Student: What surface does this antibody Fv cover?

Tutor: A patch of strands and loops on a bacterial amino acid-binding protein, mixing hydrophobic and charged side chains. Nothing here is measured in a lab: every structure and outcome is a computed prediction.

Student: The target sequence is: MKIKQVSIFIENKAGTLSAPCKLLSDAGINIVTLCLADTNDFGIMRLIVKDWQKAKKLLESKDYAVKITDVVAIEVEDRPGGLASILSVLEKSKLNVEYMYAFTSGKNGRAVLVFCFENPDEAVQILSSKGINVLGETHIFQK

The starting binder is: VH: EVQLLESGGGLVQPGGSLRLSCAASGLTISSSPMTWVRQAPGKGLEWVSGIRSDGGTTYYADSVKGRFTISRDNSKNTLYLQMNSLRAEDTAVYYCAKFSVRRTALEYWGQGTLVTVSS VL: DIQMTQSPSSLSASVGDRVTITCRSSQGKIEFVAWYQQKPEKAPQSLIYADDILSSGVPSRFSGSGSGTDFTLTISNLQPEDFATYYCQQARFPPSTFGGGTKVEIK

In silico complex, binder last:
């Protein structure tokens, strides 16, 4: 139960973030969440969108090299210790997390985090076996 | 039709100076970071210097820091490399290259200009 | 500075062979690795960008892959025109370092 992440490379200067966002917006593609992993001068914009295939095609039409990465969405209780509990399980399971970021929305006192694992299939198996709620595309893109 | 054309190479004595130019035609460089890459005879590629599309930030390999200055004149569609205090180890073919941010790669290369530093 | 360690430094292979060239970064999470082909007395040319996307006009016998710190260039069904030197490059973090190169010799 993995979801697709869209990534593009950008120069960190005025106007360079808005161009790909406007391109997606003009095509009716909603960005569910994003992360900008950056250095001082360049960054990687990572996007979660429902129709990632349409987003990929659209960005490529404007000469963006698009990377599609499998990532894992994990529900976390929105209370003190909720994230720490998940991170403790990851550590004990020796799951290598390459990066993570949060959704801006949670439901019913719960938050969703996106994790990039070195081995996402292994991560899904282990986390599910430990009763951690791994969310699929249906839940993430409700509506 | 797209061309990057380097000029200004030649023979120079150690301690001397040269200024390389890279004229672009068939493309506009003002929206792109630009790069100098060199290759000593029989050796691999070495990234030398880079400059942001607006000229605001410049980058240098440690081997050339303090001696080389990259610059651009977007109105002339031209990239420059001022090389001072030249050393024998600076002998190389110098390539101008256009960086495509969207592809994260050096998309267009010039043919190179030879710089020889020798007595 | 990120170091890109390329191996082997040279190899000999026959026409029709499958060859693999590796490139390892000194830091994880590079992404967007590029590969260049350089024939003798010529400027380098873009071969692969963004780890696995072929540049225009590049034959499908070339492929790229990789994740984390390890990236590969594969040439299936090696042809005489593939005699060249191949370089990887990371361009995410200036200075945008190249690998040391792999010279591919036919025979």
């Amino acid at each position: 139960m993995k979801i697709k992440q869209v990534s593009i490379f950008i120069e960190n200067k005025a106007g360079t973030l808005s161009a790909p966002c406007k391109l997606l917006s003009d095509a009716g593609i909603n960005i569910v969440t994003l992360c900008l992993a950056d250095t001082n001068d360049f960054g990687i914009m990572r996007l979660i969108v429902k129709d990632w295939q349409k987003a990929k095609k659209l960005l490529e039409s404007k000469d963006y090299a698009v990377k599609i990465t499998d990532v894992v969405a994990i529900e976390v209780e929105d209370r003190p210790g909720g994230l720490a509990s998940i991170l403790s399980v990851l550590e004990k399971s020796k799951l290598n997390v390459e990066y993570m970021y949060a959704f801006t929305s949670g439901k019913n006192g719960r938050a969703v985090l996106v994790f990039c694992f070195e081995n996402p299939d292994e991560a899904v198996q282990i986390l599910s076996s430990k009763g951690i709620n791994v969310l699929g595309e249906t839940h993430i893109f409700q509506k | 039709e797209v061309q990057l054309l380097e000029s200004g190479g030649g023979l120079v004595q150690p301690g001397g100076s040269l200024r390389l130019s890279c004229a672009a035609s068939g493309l506009t460089i003002s929206s792109s970071p630009m790069t100098w890459v060199r290759q000593a005879p029989g050796k691999g590629l070495e990234w030398v210097s880079g400059i942001r599309s607006d000229g605001g930030t410049t980058y240098y390999a440690d081997s050339v820091k303090g001696r080389f200055t990259i610059s651009r004149d977007n109105s002339k569609n031209t990239l420059y490399l001022q090389m001072n205090s030249l050393r024998a180890e600076d002998t190389a073919v110098y390539y101008c290259a256009k960086f495509s941010v969207r592809r994260t790669a050096l998309e267009y290369w010039g043919q190179g200009t030879l710089v020889t530093v020798s007595s | 500075d990120i170091q890109m360690t390329q191996s082997p430094s040279s190899l000999s292979a026959s026409v029709g062979d499958r060859v693999t060239i590796t490139c390892r970064s000194s830091q994880g999470k590079i992404e967007f690795v590029a590969w260049y082909q350089q024939k003798p007395e010529k400027a380098p040319q873009s071969l692969i960008y963004a780890d696995d996307i072929l540049s225009s006009g590049v034959p499908s016998r070339f492929s790229g892959s990789g994740s984390g710190t390890d990236f590969t260039l594969t040439i299936s069904n090696l042809q005489p025109e593939d005699f060249a030197t191949y370089y990887c490059q990371q361009a995410r973090f200036p200075p945008s370092t190249f690998g040391g190169g792999t010279k591919v010799e036919i025979k």

Tutor: HC and LC mark the binder's heavy and light chains, each numbered sequentially. Residues without a prefix are the target's.

Student: Does LC F32->E outperform the starting design?

Tutor: No, it is predicted to bind far worse. This CDR-L1 ring lies against I8, F9, I44 and K67, and with glutamate no reliable pose emerges. A charge probably suits that largely hydrophobic spot poorly.

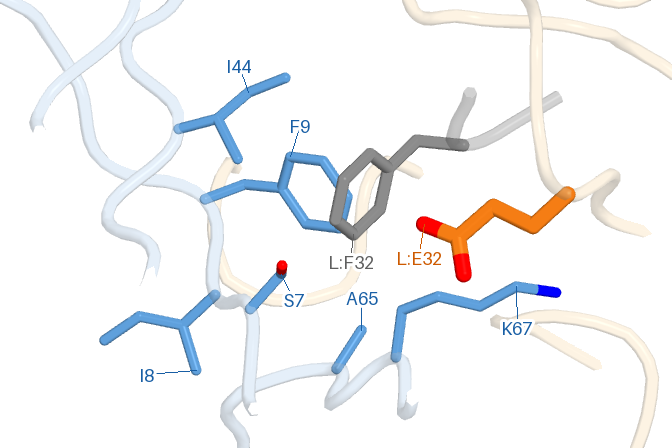
LC F32->E near F9, I44 and K67, with the old side chain gray, the new one orange and target residues blue. These views use one predicted model apiece and draw its polar contacts as dashes; a bond that most other predictions lack is treated as absent in the text.

Student: How does HC R102->Q, in CDR-H3, affect affinity?

Tutor: Predicted affinity decreases. Glutamine keeps the packing on D63 and Y64 and the backbone pairing with A65, but loses the hydrogen bond to the K62 backbone. Arginine's reach and charge probably suit this acidic stretch.

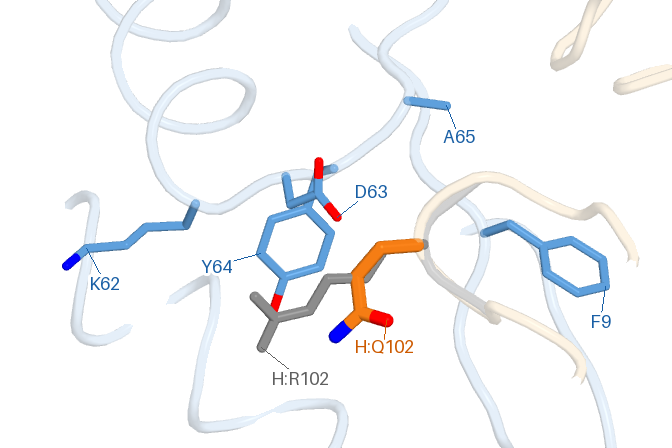
HC R102->Q beside K62, D63, Y64 and A65.

Student: What happens next door with HC R103->Y?

Tutor: Binding decreases in the model. Arginine forms a salt bridge with D63, while neutral tyrosine finds no lasting partner. HC R52 also loses its salt bridges, so the cost may not be purely local.

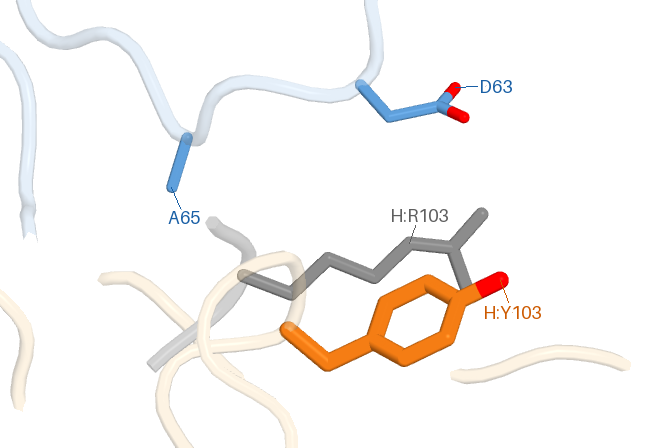
HC R103->Y with D63 and A65.

Student: LC E31->D: good idea or bad?

Tutor: Bad, as predicted binding drops. This CDR-L1 glutamate rests on I44 and pairs with R46. Aspartate holds neither contact, probably because it is a carbon shorter.

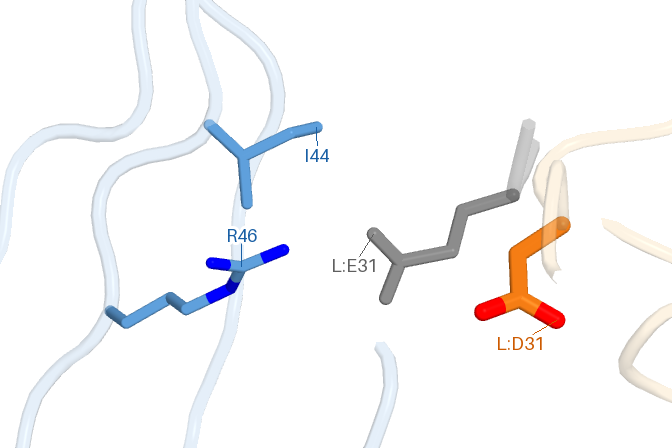
LC E31->D with I44 and R46.

Student: Your verdict on LC D51->W: tighter, looser or the same?

Tutor: About the same, as modelled. CDR-L2 trades a salt bridge with K67 for packing against that lysine, which may compensate. The starting design remains the current lead.

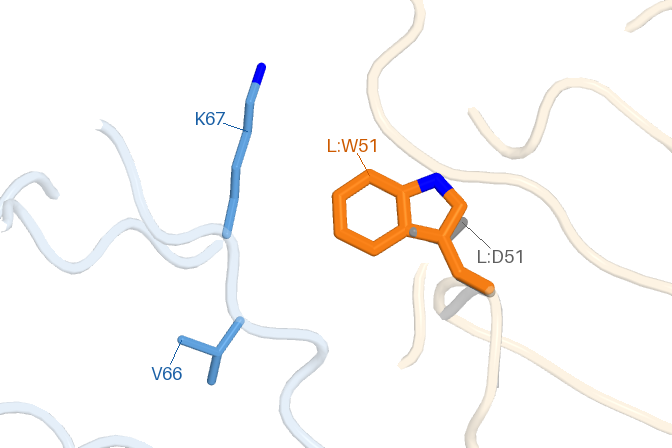
LC D51->W near V66 and K67, with the old binder laid onto the new pose.

Student: Does HC V101->I beat the current lead?

Tutor: No, it is predicted to underperform. Isoleucine keeps this CDR-H3 valine's contacts with F9, I10 and E11 and adds F42, while LC K29 loses a hydrogen bond to the E98 backbone. The contacts don't clearly explain the drop.

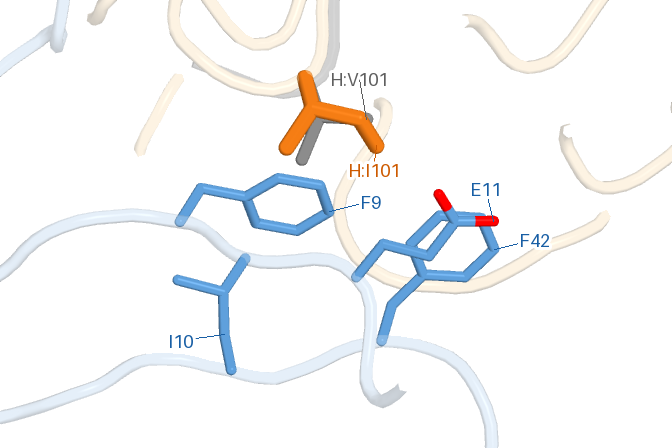
HC V101->I among F9, I10, E11 and F42.

Student: What is the effect of LC I53->G?

Tutor: Computed affinity falls. The isoleucine in CDR-L2 covers A65, and glycine has no side chain to do so. It may also loosen the loop.

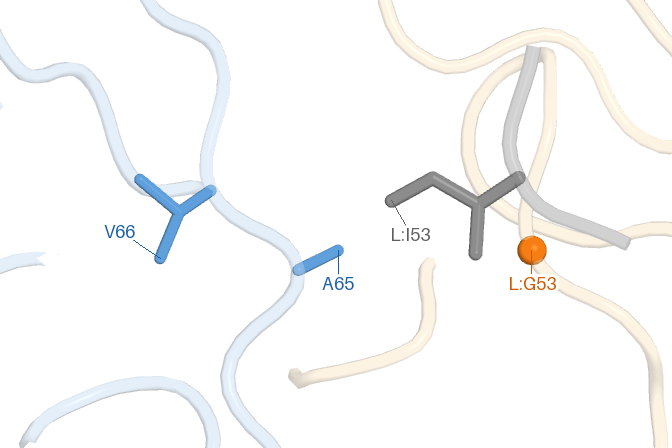
LC I53->G near A65 and V66.

Student: Suppose we make HC F99->Y/LC F32->Y together?

Tutor: Predicted binding decreases. In CDR-H3, HC Y99 gives up the packing on F9 and only grazes F42. LC Y32 keeps F9 and K67 and hydrogen-bonds to the K67 backbone, but leaves I8 and I44. Hydroxyls may be awkward in this hydrophobic area, though neither mutation can be blamed alone.

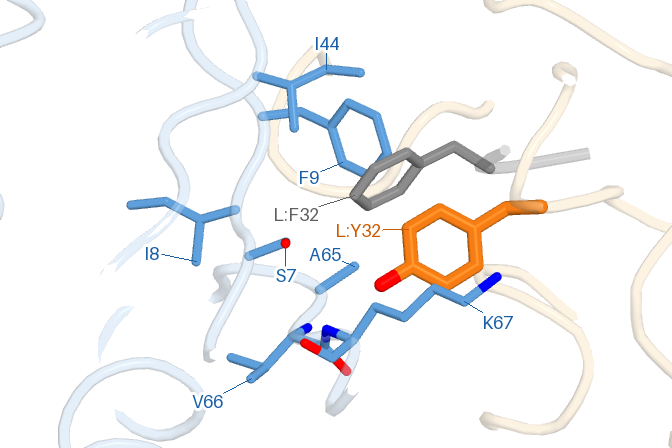
LC F32->Y near I8, F9, I44 and K67.

Student: Is HC P33->Y/HC Y59->N a good idea?

Tutor: Yes, predicted affinity rises, and this becomes the current lead. In CDR-H1, proline touches F42; tyrosine keeps that and also packs against and hydrogen-bonds to D41. In CDR-H2, HC N59 retains the old tyrosine's hydrogen bond to D41 without its packing. Surrounding that carboxylate with donors plausibly helps, even though HC R52 loses its salt bridges to E11 and D41. The credit belongs to the pair.

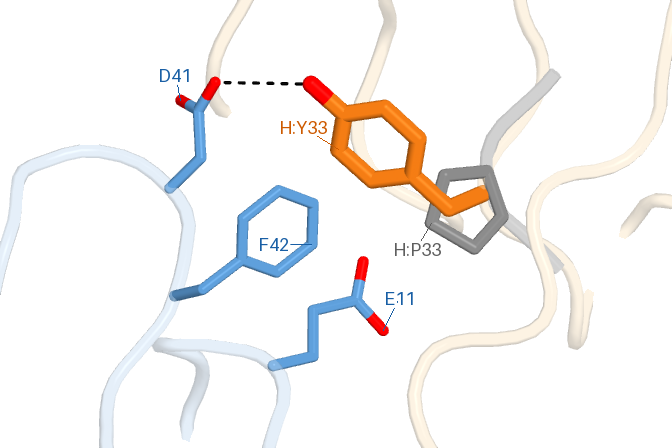
HC P33->Y beside E11, D41 and F42.

Student: Tighter, looser or the same with HC R52->K?

Tutor: Much the same in the prediction, so arginine stays. In the current lead this CDR-H2 residue lies against E11 and K13 and hydrogen-bonds to the N12 backbone. Lysine keeps that bond, adds one to the N40 backbone, and packs on D41 instead. Either flexible cation seems to serve.

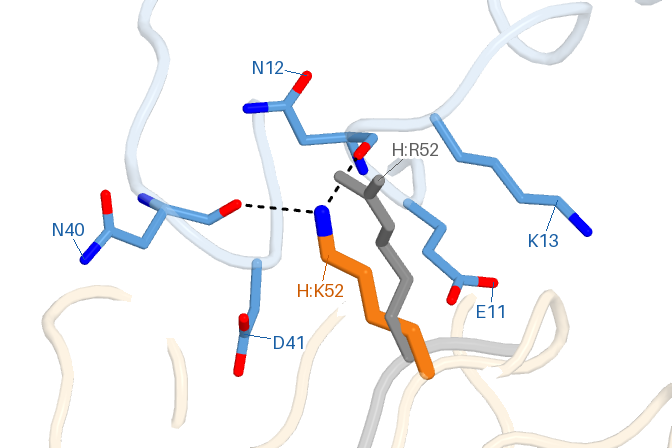
HC R52->K among E11, N12, K13, N40 and D41.

Student: Does LC R92->L improve on the current lead?

Tutor: Yes, it is predicted to bind better and is carried forward. The CDR-L3 arginine touches I44 but sits near the like-charged R46. Leucine packs against F9 and F42, and its backbone hydrogen-bonds to T39. Removing repulsion while covering aromatic surface probably explains the gain.

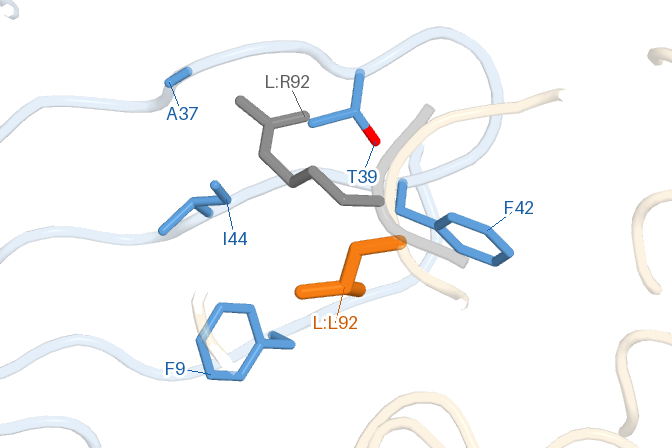
LC R92->L near F9, T39, F42 and I44.

Student: How does HC S53->Y affect affinity?

Tutor: Modelled affinity increases, making this the current lead. The CDR-H2 serine hydrogen-bonds to E11 and K13. Tyrosine instead lies along N12 and K13 and bonds to the N12 backbone, while HC R52 and HC T57 engage the N40 backbone. The broader contact apparently outweighs the lost bonds.

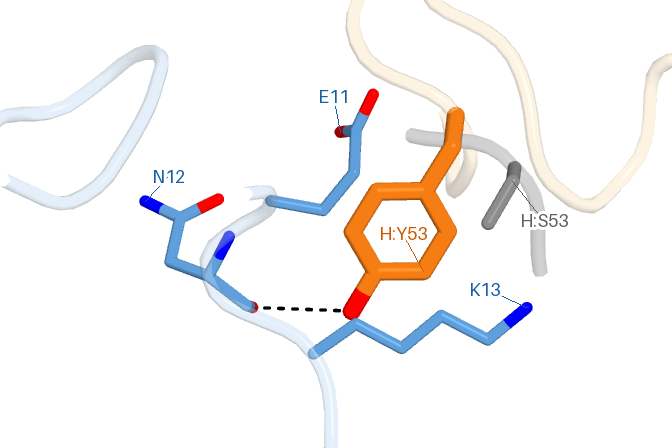
HC S53->Y beside E11, N12 and K13.

Student: What happens with HC S31->N/HC Y53->H?

Tutor: Predicted binding stays put, and neither is kept. In CDR-H1, serine only brushes E11 and K13, whereas asparagine hydrogen-bonds to K13. Histidine preserves the packing on N12 and K13 but loses the bond to the N12 backbone. The two changes may offset each other.

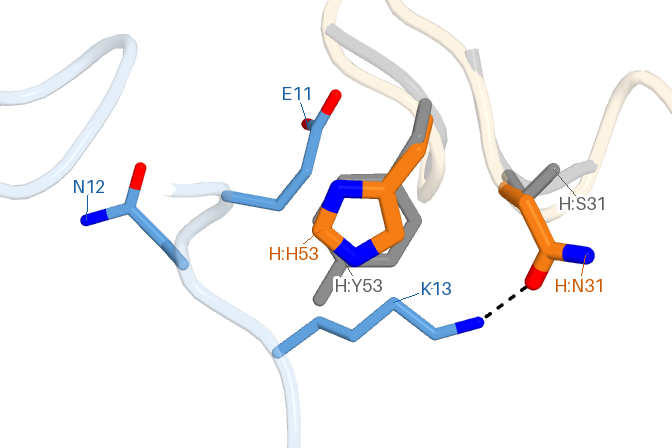
HC S31->N/HC Y53->H near E11, N12 and K13.

Student: Good or bad idea: HC R52->Y?

Tutor: Bad, with a large predicted drop. Arginine now bonds to the N40 backbone and rests on D41. Tyrosine packs on N12 and D41 and bonds to their backbones, but both it and HC T57 lose hold of N40. Since lysine is tolerated earlier, I infer that a flexible, positive side chain suits this acidic neighborhood better than a rigid ring.

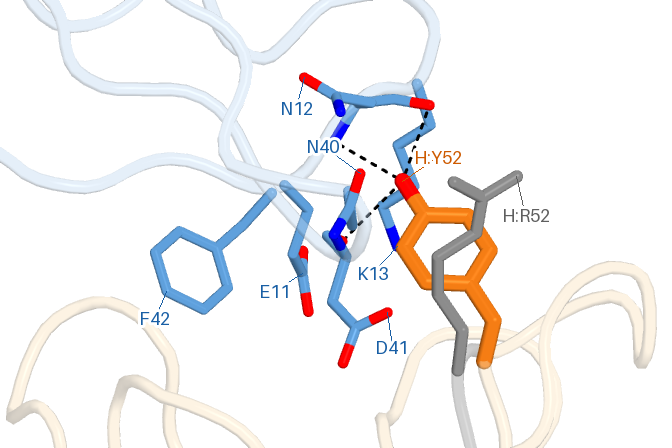
HC R52->Y among N12, N40, D41 and F42.

Student: And the verdict on HC T104->Y?

Tutor: Looser, by prediction. This CDR-H3 threonine touches F9. Tyrosine reaches F42 as well, but LC L92 loses contact with both, suggesting that the ring crowds out a useful neighbor.

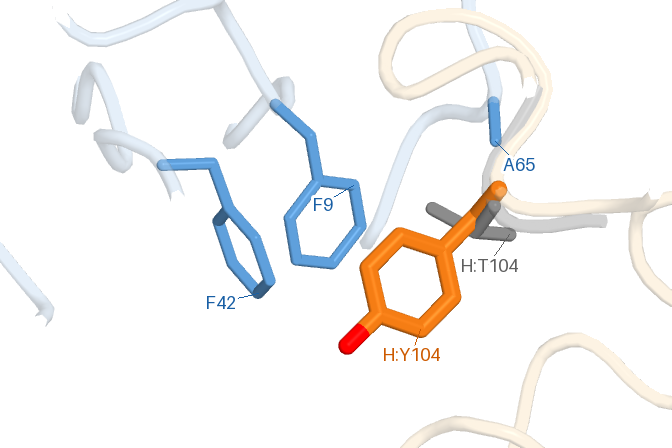
HC T104->Y near F9, F42 and A65.

Student: Which design is best overall?

Tutor: The one carrying HC P33->Y/HC S53->Y/HC Y59->N/LC R92->L. It is predicted to bind far better than the start, with a confidently modelled interface.

Its sequence is: VH: EVQLLESGGGLVQPGGSLRLSCAASGLTISSSYMTWVRQAPGKGLEWVSGIRYDGGTTNYADSVKGRFTISRDNSKNTLYLQMNSLRAEDTAVYYCAKFSVRRTALEYWGQGTLVTVSS VL: DIQMTQSPSSLSASVGDRVTITCRSSQGKIEFVAWYQQKPEKAPQSLIYADDILSSGVPSRFSGSGSGTDFTLTISNLQPEDFATYYCQQALFPPSTFGGGTKVEIK

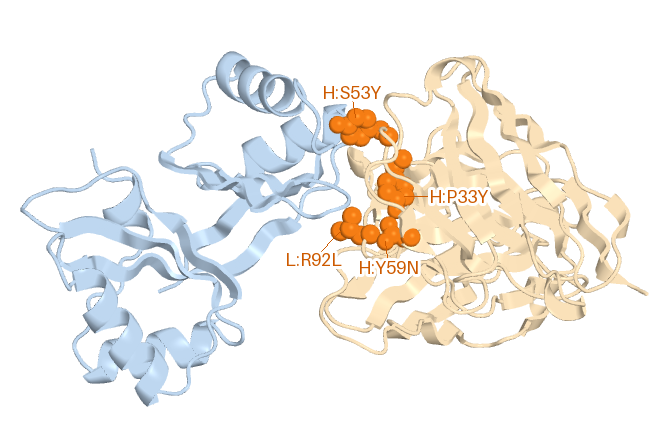
The final complex, with the target pale blue, the binder pale orange and side chains that differ from the start as orange spheres.

Student: So what does this target want from a binder?

Tutor: The predictions favor hydrophobic cover around F9 and F42, with phenylalanine at LC 32, leucine at LC 92, and compact valine and threonine at HC 101 and HC 104. Near D63 they favor arginines at HC 102 and HC 103. Around N40 and D41 they favor a flexible cation at HC 52, plus HC Y33 and HC N59 as a pair. A ring at HC 53 suits N12 and K13, while LC 51 appears tolerant.

They disfavor a negative charge at LC 32, a positive one at LC 92 near R46, shortening LC E31 or LC I53, tyrosine at HC 52, and extra bulk beside F9, even when it adds contacts.